The site on this tail assembly chaperone poses a mixed chemical problem. Its helices expose valine, leucine, isoleucine and methionine, interspersed with charged side chains, and a neighboring loop presents polar backbone groups. A binder has to cover the greasy surface without stranding the polar groups from which it displaces water.

Target sequence: MEKINAIKGGTEVQVNDKGDTIVCNFGSQEFYADFTELIDNLEKVKKYVAAEEFMRKPEIEQLRIMIGKTNEIMSDIDRVFGERTCKKVFGEITPSPILITDFFDQIIPIAQRYANGRNKELWEKYSRERNGGNINHNRNRQNRRHHK

Starting design, a 78-residue minibinder: MPDYSPEFLRRGRAAFLEGLSEEEVASFSEVELNWLFVDALFDVPPRGPGESEDELIRRIVAEGVRKARRELARRRAR

Predicted starting complex, target first:
């Protein structure tokens, strides 16, 4: 019997100390689109719940929206990375957006390393655009800049 | 995760905040406290047979407090 061992451009990434892995298809444009949309949606959620308008909503409405967003994010992670990924990555803990962001930020350098050809350029472009959007906001928090 | 009533969420969140010291609460933004509480709601199994609502709230609070203190310990270790 002959088994076909073709890996469809997938990379096994170890995600816990137990040796569990997920498969990240860094050679796939579909995976790239799903991953970047997931990060973009997470960033939109973070901005939305930090906005003054959201903070003015009744406390219960805030909590219900945040519960709904957490459900959607966890479902999307498992859809993009494969069944039970959240359990492998986060264990029995439901992660906050901060922990989820940390997970994604660890994936991006791996994607840049293992993507090939045109997909590598896509991942590099995305990384530059993501850092460009962040630089603007974070740099201005240091209000003591006066080097003139 | 169960569809918790608004009254339950109000009681649970209030109990969570009371389970933290004033210094611990002050160490987080309101958004961060809300995320910690929401994460606790997800990680705690639903109300069991014979379990009162107060007992469930205590389990949720214990989980939320654990998460908050773990995060503070991580911040201090730097």
């Amino acid at each position: 019997m002959e088994k076909i061992n073709a890996i469809k451009g997938g990379t096994e990434v170890q995600v816990n100390d137990k040796g569990d892995t997920i498969v990240c298809n860094f050679g796939s444009q579909e995976f790239y689109a799903d991953f970047t949309e997931l990060i973009d949606n997470l960033e939109k959620v973070k901005k939305y719940v930090a906005a003054e308008e959201f903070m003015r909503k009744p406390e219960i409405e805030q909590l219900r929206i945040m519960i709904g967003k957490t459900n959607e994010i966890m479902s999307d992670i498992d859809r993009v990375f494969g069944e039970r990924t959240c359990k492998k990555v986060f264990g029995e803990i439901t992660p906050s957006p901060i922990l989820i962001t940390d997970f994604f930020d660890q994936i991006i350098p791996i994607a840049q390393r293992y993507a090939n050809g045109r997909n590598k350029e896509l991942w590099e472009k995305y990384s530059r655009e993501r850092n460009g959007g962040n630089i603007n906001h974070n740099r201005n928090r240091q209000n003591r800049r006066h080097h003139k | 995760m169960p569809d918790y009533s608004p009254e339950f969420l109000r009681r649970g969140r209030a109990a969570f905040l009371e389970g933290l010291s004033e210094e611990e609460v002050a160490s987080f933004s309101e958004v961060e406290l809300n995320w910690l509480f929401v994460d606790a709601l997800f990680d705690v199994p639903p109300r069991g047979p014979g379990e009162s609502e107060d007992e469930l709230i205590r389990r949720i609070v214990a989980e939320g407090v654990r998460k908050a203190r773990r995060e503070l310990a991580r911040r201090r270790a730097r």

The binder meets the site with its N-terminal loop, helix 1 and helix 3. All structures and binding effects here are computed rather than measured, and may be mistaken.

## Step 1: Y4L/E30T

Y4L/E30T moves predicted binding downward from the starting design. In the N-terminal loop, Y4 makes a backbone hydrogen bond to target R64, while E30 in helix 3 rests on target M55. The variant cannot be placed reliably, so neither mutation can be singled out, and the starting design remains the current lead.

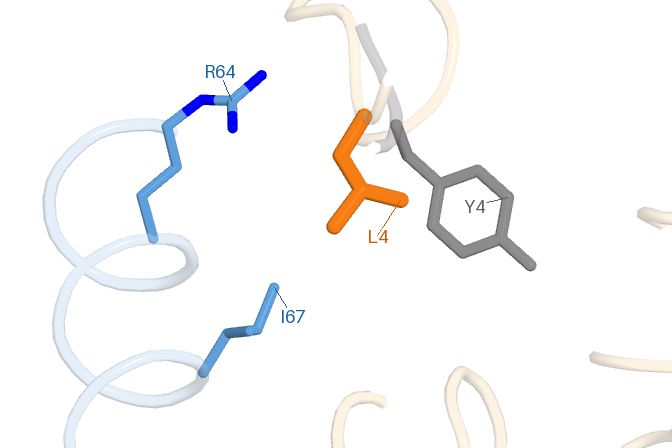
Y4L overlaid on the earlier pose near target R64 and I67, with the old side chain gray, the new one orange and target residues blue. Each close-up shows one of several predicted models, with close polar atoms joined by dashes; the text goes by what most predictions agree on, which may be fewer bonds.

## Step 2: R78Q

With R78Q, affinity is expected to stay put. Neither arginine nor glutamine at the binder's C-terminus keeps a lasting contact with the target, which fits the result. The mutation is not kept.

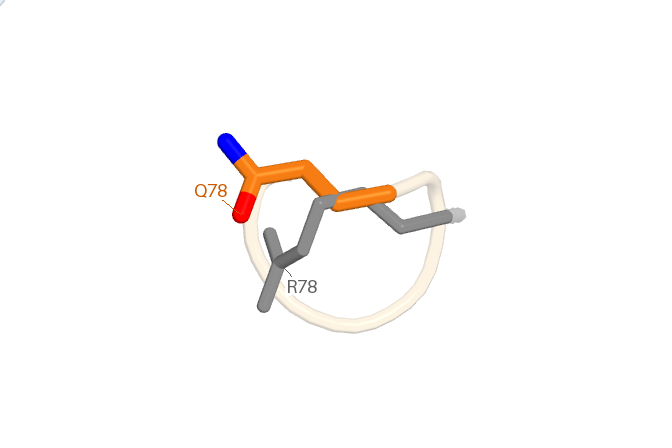
R78Q, with the old binder overlaid on the new pose and no target residue near enough to draw.

## Step 3: E30M

E30M leaves the modelled binder neither tighter nor looser than the current lead. Methionine lies against target M55 as glutamate does, and binder L9 picks up target I67. A greasier side chain here apparently adds little, and E30 stays.

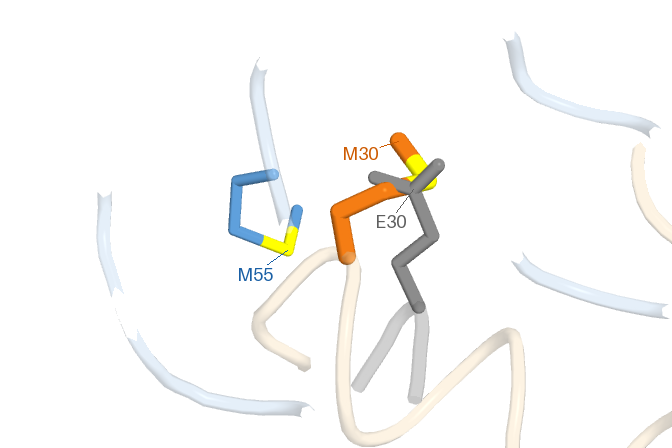
E30M beside target M55.

## Step 4: W35Y

The bottom line on W35Y is poorer predicted binding. W35 in helix 3 nestles among target V45, V49, M66 and P97, whereas the tyrosine variant has no dependable pose. A smaller, more polar ring plausibly fills this hydrophobic patch less well. Tryptophan stays.

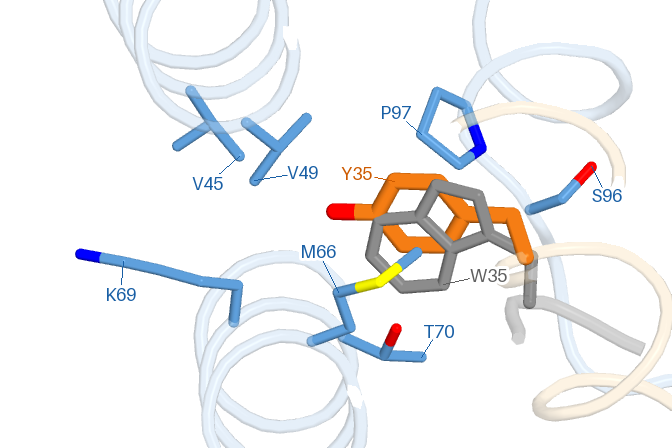
W35Y among target V45, V49, M66 and P97.

## Step 5: D43N

D43N shifts predicted binding in neither direction. D43 in helix 3 touches target I93 and T94, hydrogen bonding to the latter's backbone and side chain. Asparagine bonds to the backbone of both, and binder K67 gains contact with target I93. The trade looks even and is not adopted.

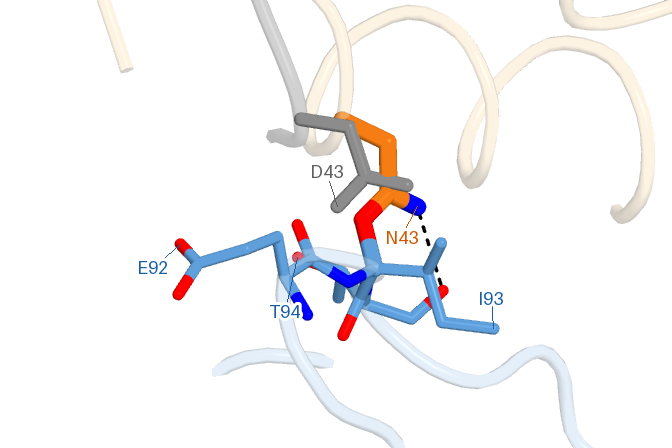
D43N beside target E92, I93 and T94.

## Step 6: P6D

With P6D, affinity is expected to increase greatly. P6 in helix 1 sits against target I60. Aspartate keeps that contact and adds a salt bridge to target R64, which already pairs with binder D3. The new charge pair is the likely source of the gain, and this variant becomes the current lead.

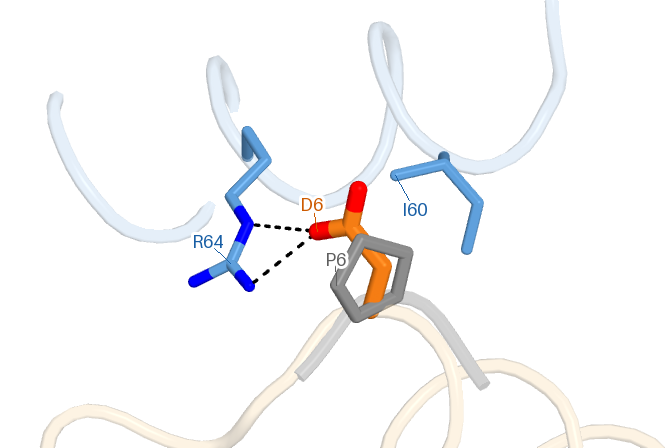
P6D with target I60 and R64.

## Step 7: R13Y

R13Y is predicted to make a looser binder than the current lead. Both side chains reach from helix 1 to target E59 and L63, but only arginine forms a salt bridge with the glutamate. That loss seems to outweigh a new contact between binder V31 and target A50, so R13 stays.

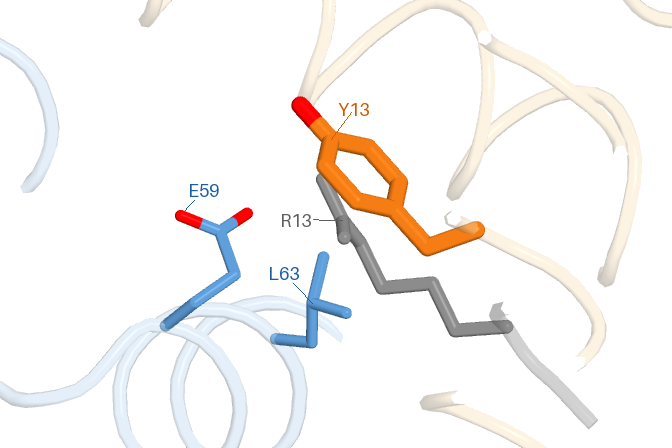
R13Y with target E59 and L63.

## Step 8: D6Y/L9I

The verdict on D6Y/L9I is much poorer predicted binding. In the lead's helix 1, D6 touches target I60 and pairs with target R64, while L9 leans on target R64 and I67. No trustworthy pose emerges for the variant. Tyrosine cannot make the salt bridge, and beta-branched isoleucine may fit differently, but the effects cannot be separated. Both mutations are dropped.

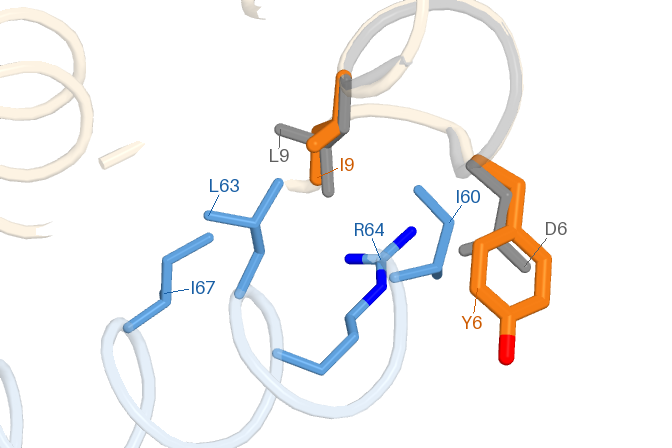
D6Y/L9I overlaid on the earlier pose near target I60, L63, R64 and I67.

## Step 9: N34K

N34K leaves predicted binding about level. From helix 3, lysine does what asparagine does, hydrogen bonding to target Q62 and lying across target L63 and M66. The matching contacts fit the result, and the lead is unchanged.

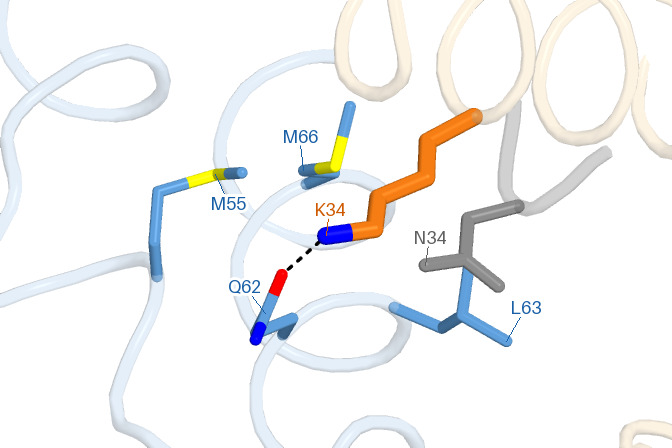
N34K near target Q62, L63 and M66.

## Step 10: N34D/F37M

With N34D/F37M, affinity is expected to decrease sharply. D34 still touches target L63 and M66 but loses the hydrogen bond to target Q62, perhaps because aspartate, unlike asparagine and lysine, has no side-chain donor. One helical turn along, M37 keeps phenylalanine's contact with target L63, though without the broad ring. Either change could be responsible, and neither is kept.

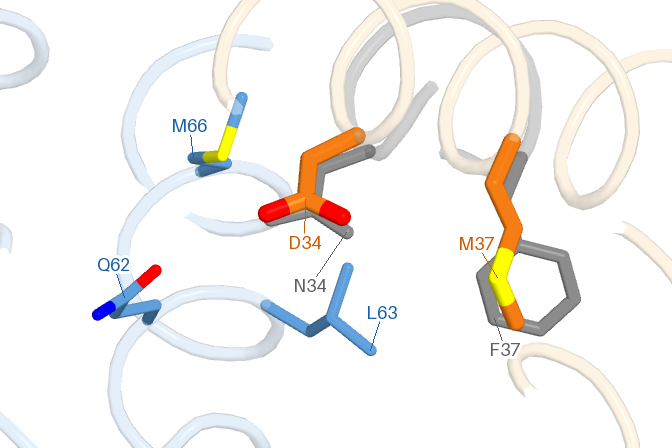
N34D/F37M with target Q62, L63 and M66.

## Step 11: N34K/D39S

N34K/D39S is predicted to make a far tighter binder than the current lead. K34 again preserves the contacts with target Q62, L63 and M66. Further along helix 3, D39 merely rests on target S96, whereas serine hydrogen bonds to the backbone of target T94. Binder V31, E32 and W35 also gain contacts with target A50, I98 and S96, respectively.

Since N34K alone is neutral, the gain points to D39S, by itself or together with the lysine. A small hydroxyl is probably easier to bury against the loop than a carboxylate, and may let the helix settle closer. Both mutations join P6D in the current lead.

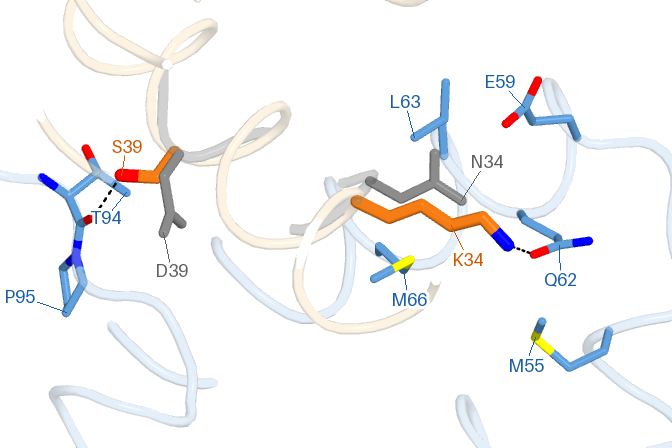
N34K/D39S with target Q62, L63, M66, T94 and P95.

## Step 12: S39G/F42W

The bottom line on S39G/F42W is much poorer predicted binding. Glycine loses serine's hydrogen bond and only grazes target T94. F42 in helix 3 fits among target I67, T70, N71, M74 and T94; tryptophan adds a hydrogen bond to target T94 but gives up target T70 and M74. Binder R10 and W35 also lose target I60 and S96, respectively, although binder V38 gains target L63. A more flexible helix and an oversized ring may both contribute, and the pair is discarded.

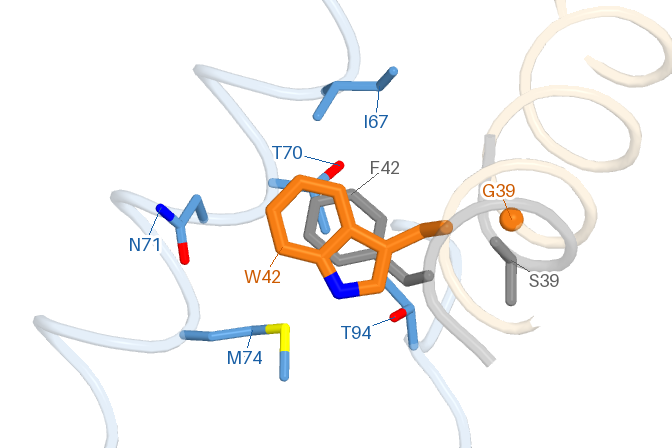
S39G/F42W among target I67, T70, N71, M74 and T94.

## Step 13: E30K

E30K sends predicted binding downward. In the current lead E30 only brushes target M55. Lysine makes fuller contact there, while binder W35 loses target S96. These small shifts do not clearly explain the decline, and E30 stays.

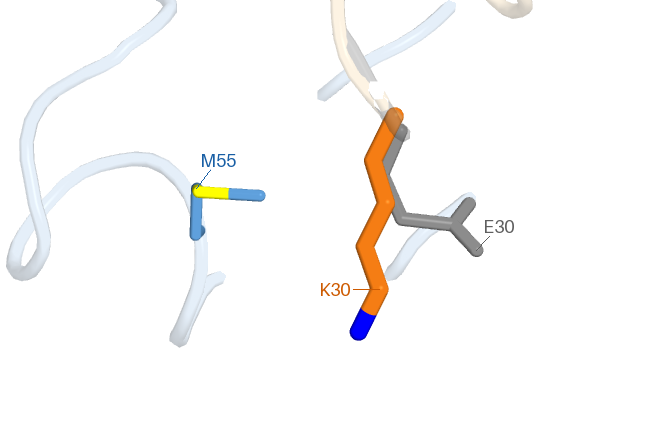
E30K beside target M55.

## Step 14: F42Y

With F42Y, affinity is expected to decrease. Tyrosine gains a hydrogen bond to target N71 but loses phenylalanine's contacts with target I67 and M74. As with tryptophan, a polar bond appears to be poor payment for lost hydrophobic packing. F42 is retained.

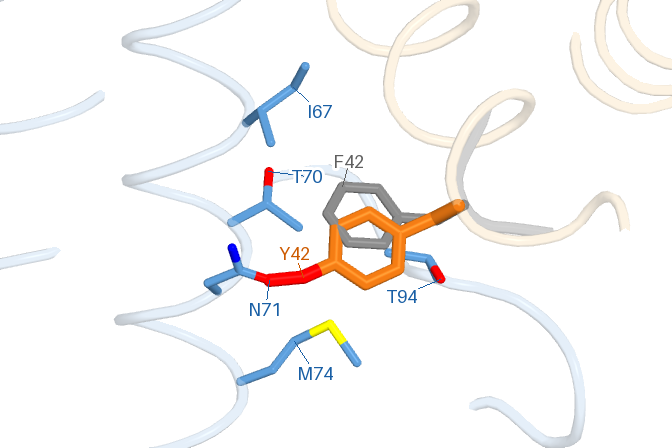
F42Y among target I67, T70, N71, M74 and T94.

## Step 15: D43N

On the current lead, D43N is predicted to make a looser binder. Asparagine loses aspartate's hydrogen bonds to target T94 and only skims target F90 and G91. Binder V31 and E32 shed contacts with target V49, A50 and I98, while new ones form at target I67 and P95. The mutation is rejected. Its neutrality in step 5 suggests that the intervening mutations alter how the helix meets the loop: a substitution's effect depends on its background.

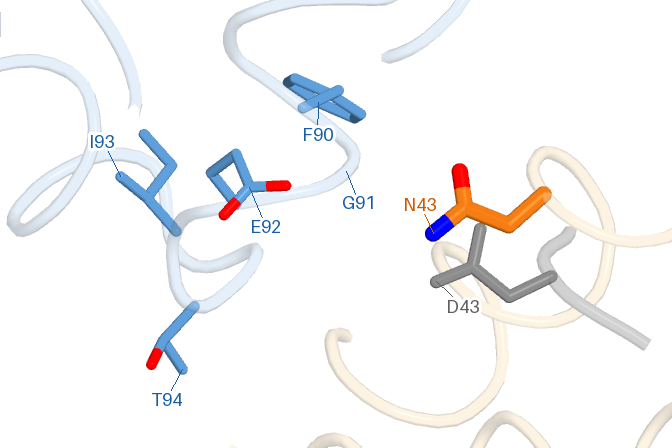
D43N beside the target stretch from F90 to T94.

## Step 16: D43S/R70A

The verdict on D43S/R70A is poorer predicted binding. Serine loses the hydrogen bonds to target T94 and scarcely reaches target I93. In helix 4, alanine removes R70's faint contact with that same isoleucine. The lost bonds seem the likelier cause, though the mutations are not tested separately. Neither is kept.

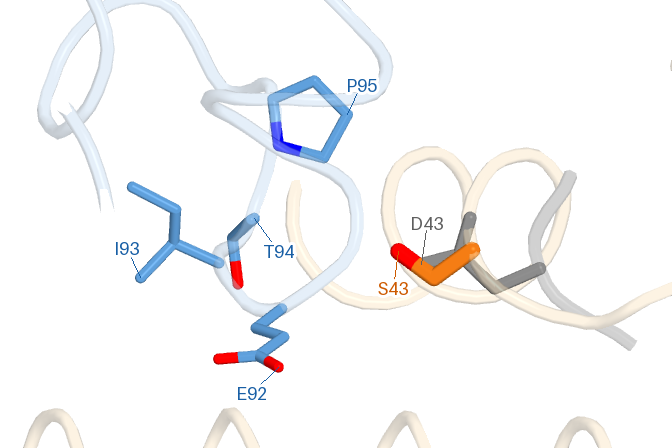
D43S near target E92, I93, T94 and P95.

## Step 17: D43P

D43P drives predicted binding steeply downward. Proline touches target I93 but makes none of aspartate's bonds to target T94. Binder S39 also loses its hydrogen bond, D3 its salt bridge, and W35 its contact with target S96. Proline lacks a backbone NH and may distort helix 3, which could explain such widespread losses. D43 stays.

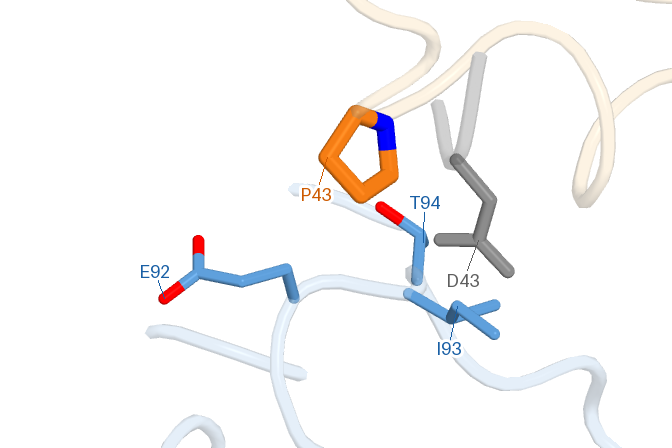
D43P near target E92, I93 and T94, with the old binder overlaid on the new pose.

## What this target wants

The best design comes from step 11. It carries P6D/N34K/D39S, has a confidently modelled interface, and is predicted to bind far better than the start.

Final sequence: MPDYSDEFLRRGRAAFLEGLSEEEVASFSEVELKWLFVSALFDVPPRGPGESEDELIRRIVAEGVRKARRELARRRAR

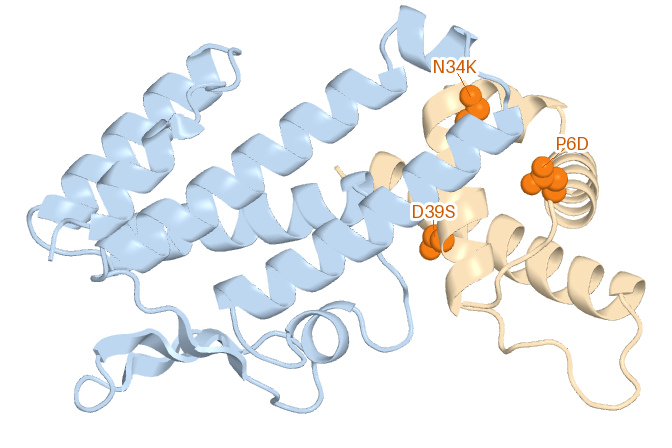
The final complex, with the target pale blue, the binder pale orange and the side chains changed by P6D/N34K/D39S as orange spheres.

The predictions favor a hydrophobic center on binder helix 3, with tryptophan at 35 against target V45, V49, M66 and P97, and phenylalanine at 42 reaching target I67 and M74. Binder V31, F37 and V38 complete that face. Alongside it they favor complementary charges: binder D3 and D6 for target R64, and binder R13 for target E59. The final model also pairs binder R74 with target D102, a contact no step tests.

For hydrogen bonds, they favor a donor such as lysine or asparagine at binder position 34, facing target Q62, and serine at 39 with aspartate at 43 to hold target T94. They disfavor tyrosine at binder positions 13, 35 and 42, lysine at 30, and replacing D43 in the final design, above all with proline.